# Side-chain changes in a minibinder against a Halobacteriales DUF1795 protein

The covered surface of the target, a DUF1795 domain-containing protein from Halobacteriales, comprised exposed strand edges and a neighboring patch of helix and sheet. A 65-residue minibinder paired one strand with those edges and laid its first loop and helix across the patch. All structures and binding changes described here were computed, not measured.

Target sequence: MDAPEDGGVRLLDRQTFEPVVTAETGHDAPVEDLRPGYLVDADLDWTRPEPTVQSLSVRRPTLYVFADGVEPMFEAARETWTDARAAGDSMNSRVTRNTDNEVNGVLYVFAEDPTNGTFEAFRDGTRPLEPLVDRVNEREGATSREVFVLRPEGGEFVVVTIALQKGGQFADTLRETYDASRPSEPLE

Starting binder sequence: MSKNNPYMSREFAREYKRAIAAASRPSTFLGIEDGYYVYRDRDGRIRYIPEEELNKRTLFVYPRR

Folding the sequences together gives this model.
Amino acid sequence: MDAPEDGGVRLLDRQTFEPVVTAETGHDAPVEDLRPGYLVDADLDWTRPEPTVQSLSVRRPTLYVFADGVEPMFEAARETWTDARAAGDSMNSRVTRNTDNEVNGVLYVFAEDPTNGTFEAFRDGTRPLEPLVDRVNEREGATSREVFVLRPEGGEFVVVTIALQKGGQFADTLRETYDASRPSEPLE
Amino acid sequence: MSKNNPYMSREFAREYKRAIAAASRPSTFLGIEDGYYVYRDRDGRIRYIPEEELNKRTLFVYPRR
């Protein structure tokens, strides 16, 4: 009944980019409280090929959101993609601003690849989100963010939007627009 | 915003495309030798990790599927 997650926790090693899928049970740490986007320090036990998690510490509680088939795609993202397509480019970026003309986010657009699946690659971790987030942190200060990976209905392009303020108004607006409630975060 | 977006340049776009290409060749576990995990990293280099360091990791959390 309560198998809140089918299978083990999916993790991506920061240094090697090797995926690690843990055992479903047997953890000494509260793995059910992990959220996509968290950067964690973990002690793993490899008695089995699917390791168990012995301890966790959240180093940075950035949140990732993945949503496919969204409608409508917000205007700034559509305009940024239109500009890329007109220029013959496969990617583009724009800052976003609130009504007071203050920067509240950074968005990137990427051409979808029907053969390899750009959205799927972001979701798997095989197409790295982290260099995009790192570039924002370099310029805006290193802190946790909310990152939204969105593919519109029709699937021409994928958007990665980084809301500068975790829990801020822009992140709230995106979550409301795309029906992606912010999760509880017992470990933060 | 101006065309001088600090979050995008031709150089960054090329670097990111190279990172994607490297990441599309994930590390491959090759075996265990004398207490070391041996793997081929995404750049094609052979790397050795002490078994103890395999237990202590810094990791990103991703969705299930």
């Amino acid at each position: 009944m309560d198998a809140p997650e089918d299978g083990g926790v999916r993790l991506l090693d920061r240094q090697t980019f090797e995926p690690v899928v843990t055992a479903e049970t047997g953890h000494d740490a509260p793995v059910e409280d992990l959220r996509p986007g968290y950067l964690v320090d973990a002690d793993l036990d490899w008695t089995r090929p699917e390791p168990t998690v012995q301890s966790l510490s959240v180093r940075r509680p950035t949140l990732y959101v993945f949503a496919d088939g969204v409608e409508p795609m917000f205007e700034a993202a559509r305009e940024t993609w239109t500009d890329a397509r007109a220029a013959g480019d496969s990617m583009n970026s724009r800052v976003t601003r609130n009504t007071d003309n203050e920067v509240n986010g950074v968005l990137y657009v990427f051409a979808e690849d029907p053969t390899n699946g750009t959205f799927e690659a972001f979701r798997d971790g095989t197409r790295p989100l982290e260099p995009l987030v790192d570039r924002v942190n370099e310029r805006e200060g290193a802190t946790s963010r909310e990152v939204f990976v969105l593919r519109p209905e029709g699937g021409e392009f994928v958007v990665v939007t980084i809301a500068l303020q975790k829990g801020g108004q822009f992140a709230d607006t995106l979550r409301e627009t795309y029906d992606a409630s912010r999760p509880s975060e017992p470990l933060e | 915003m101006s065309k001088n977006n600090p979050y995008m340049s031709r150089e960054f776009a090329r670097e990111y495309k190279r990172a994607i290409a490297a990441a599309s060749r994930p590390s491959t576990f090759l075996g265990i030798e004398d207490g070391y995990y041996v793997y081929r990293d995404r750049d094609g280099r052979i790397r050795y990790i002490p078994e103890e360091e395999l237990n202590k990791r810094t990791l990103f959390v991703y969705p299930r599927r």

A script chose the changes, all in the binder, and each step was compared with the current lead, initially the starting design.

## Step 1: Pro27 and Phe54

With proline in place of Ser27 and phenylalanine in place of Leu54, predicted binding was enhanced. In a loop, serine had only grazed target Glu18, whereas proline rested against it and Thr16. Helical position 54 stayed against target Trp46. Proline may have stiffened the loop, but neither change was isolated. Both were kept.

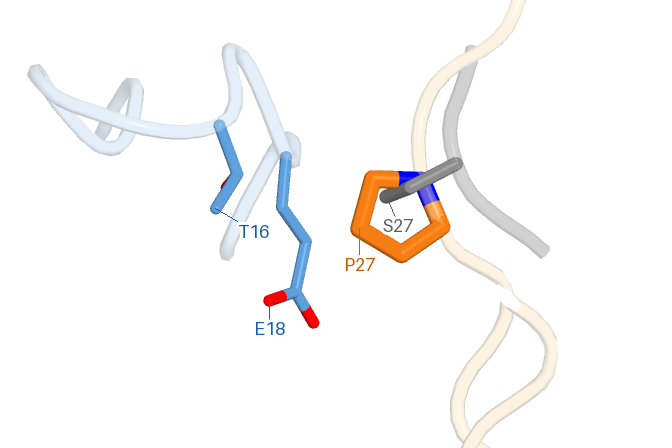
Proline (orange) in place of Ser27 (gray), with target Thr16 and Glu18 (blue). Here and below, any dashes link polar atoms that lie close in one sampled model; the text counts only contacts that most of the models share.

## Step 2: His16 and His58

Introducing histidine in place of both Tyr16 and Thr58 gave looser predicted binding. On the first helix, tyrosine had covered target Phe110, Pro128, Pro131 and Leu132 and hydrogen-bonded to the Pro128 backbone; the smaller histidine retained only Leu132. Strand position 58 lost target Leu39 and Arg59. Either loss could have mattered, and the pair was discarded.

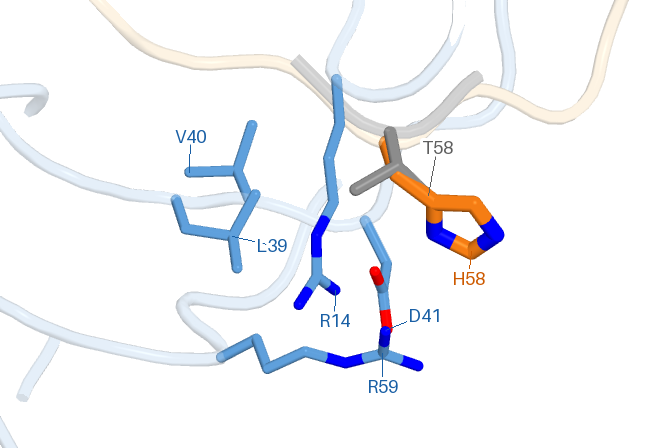
Histidine in place of Thr58, with target Arg14, Leu39, Asp41 and Arg59.

## Step 3: Gln57

Glutamine in place of Arg57 made for a worse binder in the prediction. This strand residue kept its backbone pairing with target Ala42 but traded salt bridges to Asp13 and Glu18 for a hydrogen bond to Asp13. The acidic site probably preferred a positive charge, and arginine stayed.

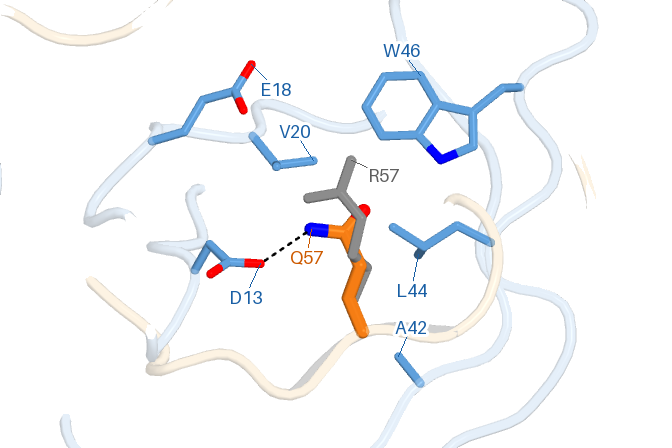
Glutamine in place of Arg57, with target Asp13, Glu18 and Ala42.

## Step 4: Tyr42

Tyrosine in place of Arg42 produced a binder predicted to hold more tightly than the current lead. The loop arginine had lacked a lasting partner; tyrosine lay against target Glu18 and hydrogen-bonded to it through its own backbone. Binder Ala23 also gained backbone pairing with target Phe17, suggesting that this region had settled more closely. The change was adopted.

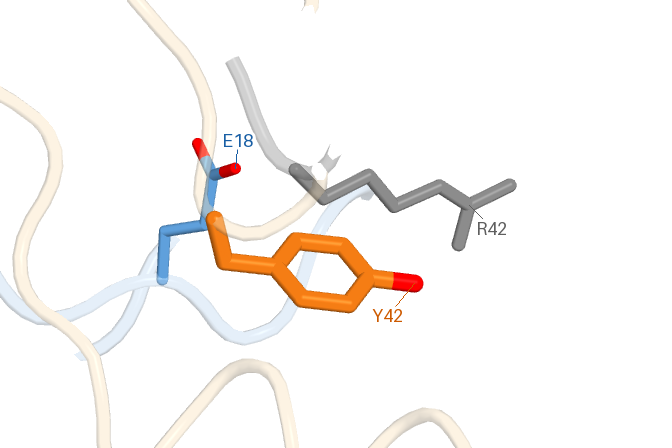
Tyrosine in place of Arg42, with target Glu18.

## Step 5: Pro9 and Phe64

Proline in place of Ser9 and phenylalanine in place of Arg64 were a probable wash for predicted binding. At these loop positions, proline replaced a hydrogen bond to target Arg135 with packing, while phenylalanine gave up one to the target Gly8 backbone and made little contact. Neither was retained.

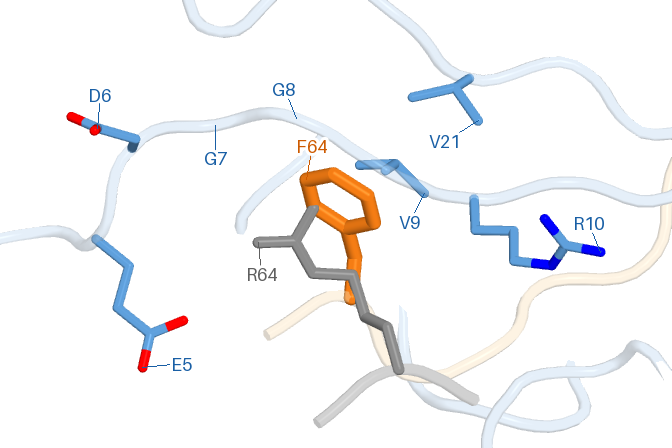
Phenylalanine in place of Arg64, with target Gly8, Val9 and Arg10.

## Step 6: Arg56 and Ile61

With arginine in place of Lys56 and isoleucine in place of Val61, both on the pairing strand, modelled binding was diminished. The salt bridge to target Asp43 survived, and isoleucine added target Val9, Leu11 and Val40 to valine's contacts. Crowding was possible, but the contacts offered no clear explanation. The lead stood.

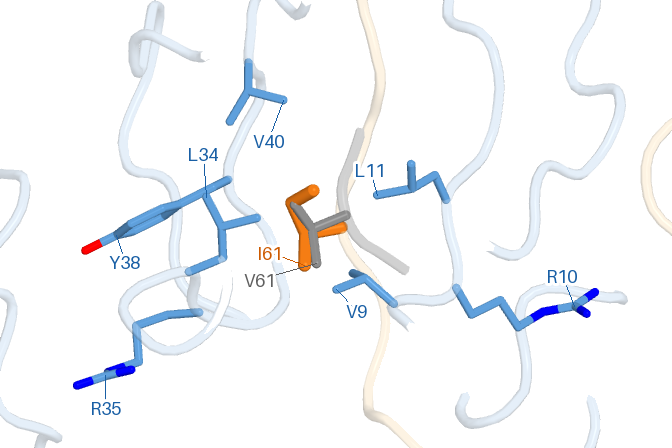
Isoleucine in place of Val61, with target Val9, Leu11, Leu34 and Val40.

## Step 7: Gln57 and Gln60

Introducing glutamine in place of both Arg57 and Phe60 gave much looser predicted binding. Position 57 again lost its salt bridge to target Asp13. Farther along the strand, glutamine kept phenylalanine's target neighbors, Arg14, Leu39 and Glu130, and added hydrogen bonds. The drop exceeded that of step 3, hinting that these bonds did not compensate for the ring. Both were rejected.

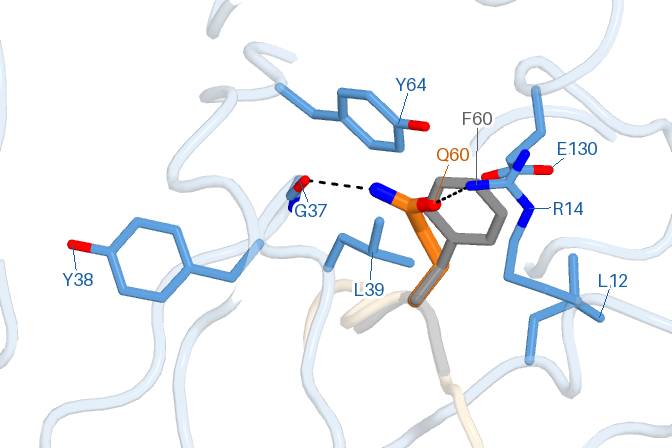
Glutamine in place of Phe60, with target Arg14, Gly37, Leu39 and Glu130.

## Step 8: His12 and Gln56

Histidine in place of Phe12 and glutamine in place of Lys56 left the modelled binder about as good as before. On the first helix, histidine kept target Arg135 but lost Pro131 and Leu132, while glutamine forfeited the salt bridge to target Asp43. The contacts did not explain this tolerance, and the lead was unchanged.

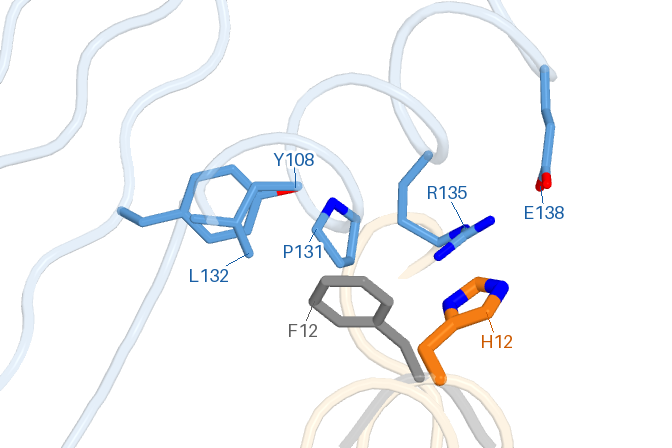
Histidine in place of Phe12, with target Pro131, Leu132 and Arg135.

## Step 9: Tyr23

Tyrosine in place of Ala23 produced a binder predicted to be about as tight as the current lead. The ring extended from the first helix across target Leu12, Phe17 and Thr126 to Pro128, and hydrogen-bonded to Glu130. Lost backbone pairing with target Phe17 may have offset these gains. Alanine stayed.

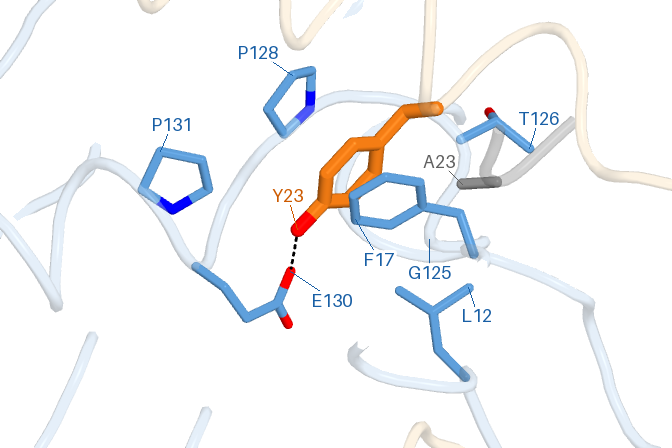
Tyrosine in place of Ala23, with target Leu12, Phe17, Pro128 and Glu130.

## Step 10: Ser55 and Tyr60

Serine in place of Asn55 and tyrosine in place of Phe60 amounted to a likely draw in computed binding. Serine, ending the second helix, preserved backbone pairing with target Leu44. Tyrosine kept the ring's packing and added a hydrogen bond to target Asp134, without evident benefit. Neither was carried forward.

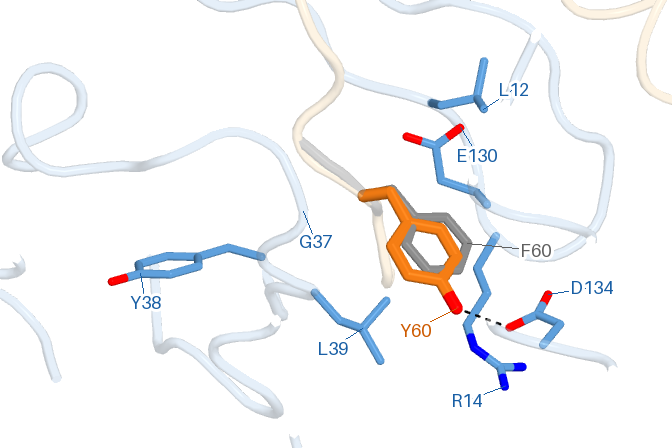
Tyrosine in place of Phe60, with target Arg14, Leu39, Glu130 and Asp134.

## Step 11: Gln60 and Tyr63

With glutamine in place of Phe60 and tyrosine in place of Pro63, predicted binding was weakened. Glutamine again offered hydrogen bonds instead of a ring. Just beyond the strand, proline had nestled against target Pro36, Tyr64, Phe66 and Gly125; tyrosine touched only Pro36, perhaps being too bulky. The pair was dropped.

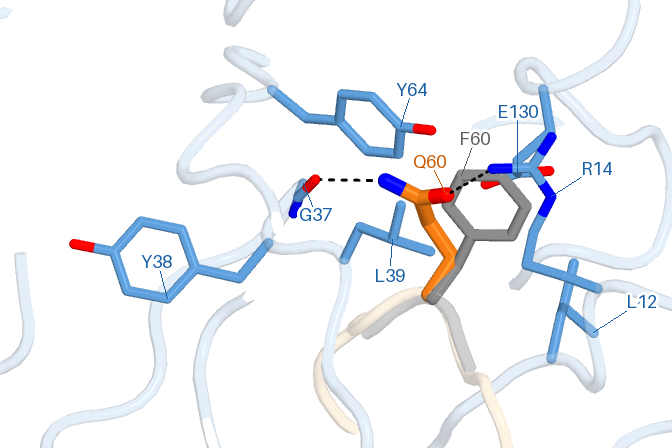
Glutamine in place of Phe60, with target Arg14, Gly37, Leu39 and Tyr64.

## Step 12: Ala54 and Gln62

Introducing alanine in place of Phe54 and glutamine in place of Tyr62 gave much tighter predicted binding. Alanine maintained contact with target Trp46. At the strand's end, glutamine kept tyrosine's backbone pairing and added hydrogen bonds to target Arg10, Glu130 and the Gly125 backbone. An amide, both donor and acceptor, plausibly suited this polar site, although neither change was tested alone. Binder Tyr42 lost contact with target Glu18. Both changes entered the lead.

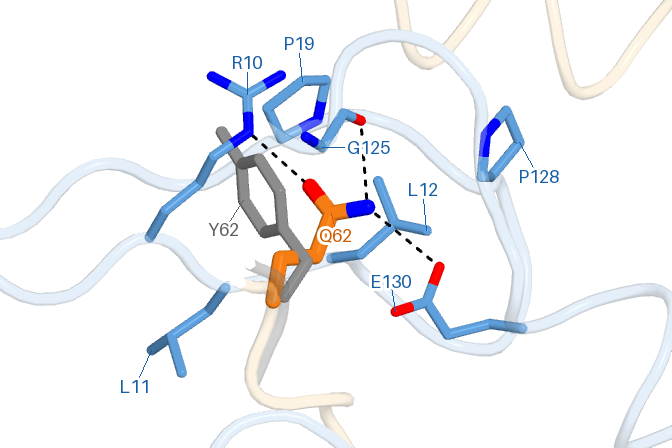
Glutamine in place of Tyr62, with target Arg10, Gly125 and Glu130.

## Step 13: Tyr12 and Asn60

Tyrosine in place of Phe12 and asparagine in place of Phe60 made for a poorer binder in the model. Tyrosine hydrogen-bonded to the target Pro131 backbone but lost Tyr108 and Leu132. Asparagine bonded to the backbone of target Gly37 and Tyr38 but no longer reached Arg14. Trading packing for polar contacts may have been costly at either site. Both phenylalanines stayed.

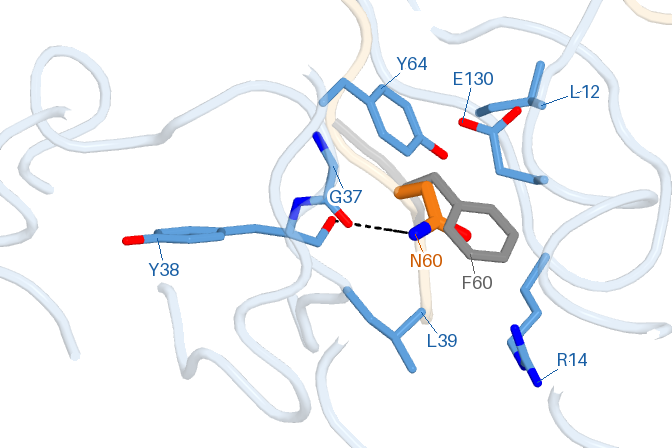
Asparagine in place of Phe60, with target Arg14, Gly37, Tyr38 and Leu39.

## Step 14: Ala37 and Glu64

Alanine in place of Tyr37 and glutamate in place of Arg64 produced a binder predicted to roughly match the current lead. Strand position 37 lost target Trp46, which binder Phe29 and Tyr39 then contacted, possibly compensating. Glutamate gave up arginine's salt bridge to target Asp6, suggesting that this tail contact mattered little. Neither was adopted.

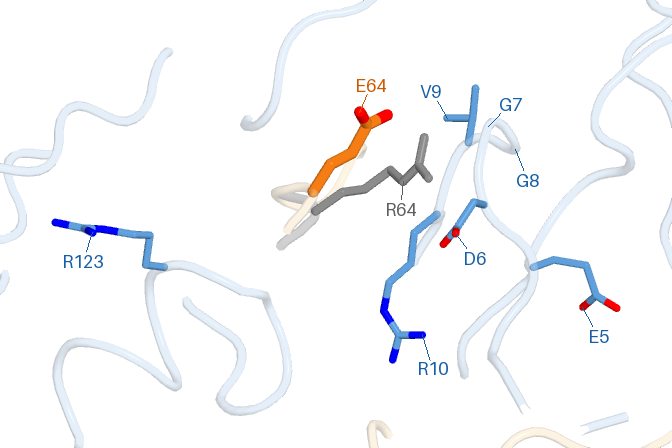
Glutamate in place of Arg64, with target Asp6, Gly8 and Arg123.

## Step 15: Asn1

Asparagine in place of Met1 probably made no difference to computed binding. Neither residue at this terminus engaged the target consistently, and methionine stayed.

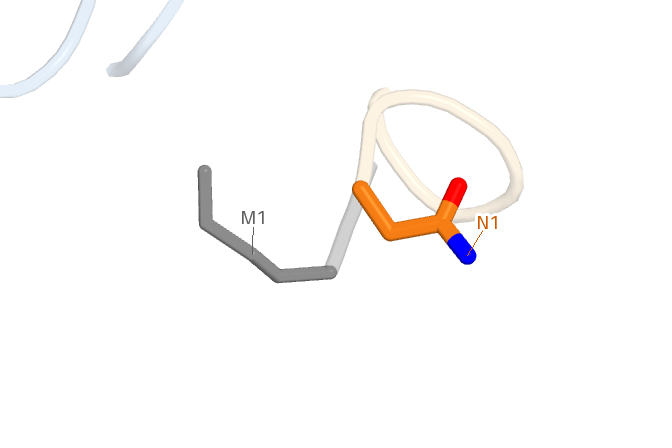
Asparagine in place of Met1, with the old binder laid onto the new pose and no target residue close enough to draw.

## Step 16: Val63

With valine in place of Pro63, predicted binding appeared unaffected. Valine left target Pro36, Tyr64, Phe66 and Arg123 for Arg10 and Asp124. Its free backbone amide, which proline lacks, may have compensated by permitting pairing with target Arg10. Proline was retained.

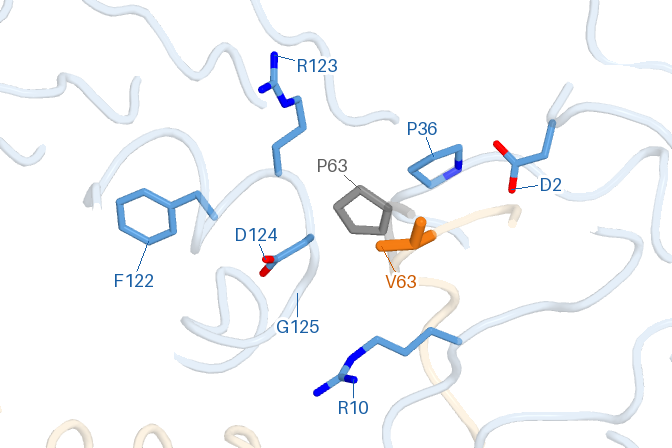
Valine in place of Pro63, with target Arg10, Pro36, Arg123 and Asp124.

## The resulting design

The best design, from step 12, carried proline in place of Ser27, tyrosine in place of Arg42, alanine in place of Leu54 and glutamine in place of Tyr62. It was predicted to bind far better than the starting design, with a confidently modelled interface.

Final binder sequence: MSKNNPYMSREFAREYKRAIAAASRPPTFLGIEDGYYVYRDYDGRIRYIPEEEANKRTLFVQPRR

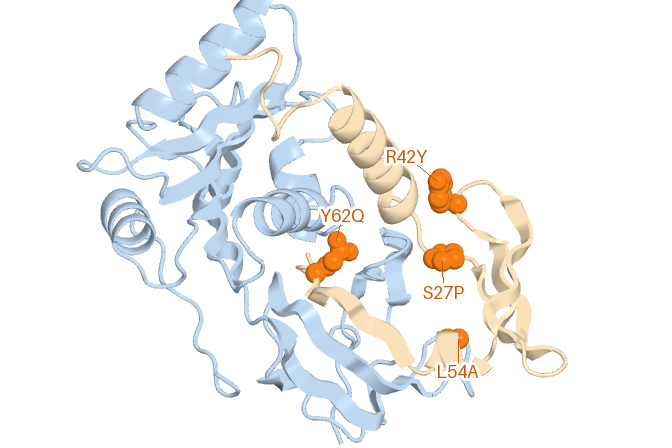
The whole final complex, with the target pale blue, the binder pale orange and side chains differing from the start as orange spheres.

## What the target favored

The predictions favored backbone pairing along binder positions 57 to 62, with arginine at 57 facing target Asp13 and an aromatic ring at 60. Judging from paired changes, they also favored threonine at 58, valine at 61, glutamine at 62, proline at 27 and no more than alanine at 54. Tyrosine at 42 helped when introduced, although its contact did not persist.

On the neighboring patch, binder Tyr16 and Phe12 supplied aromatic packing, though histidine at 12 was tolerated alongside another change. Binder Tyr7, Met8 and Leu59 packed extensively but were never varied.

The predictions argued against neutralizing position 57 and, less directly, against an amide at 60, histidine at 16 or 58, and tyrosine at 63. Extra contacts alone, as with tyrosine at 23, did not ensure tighter predicted binding.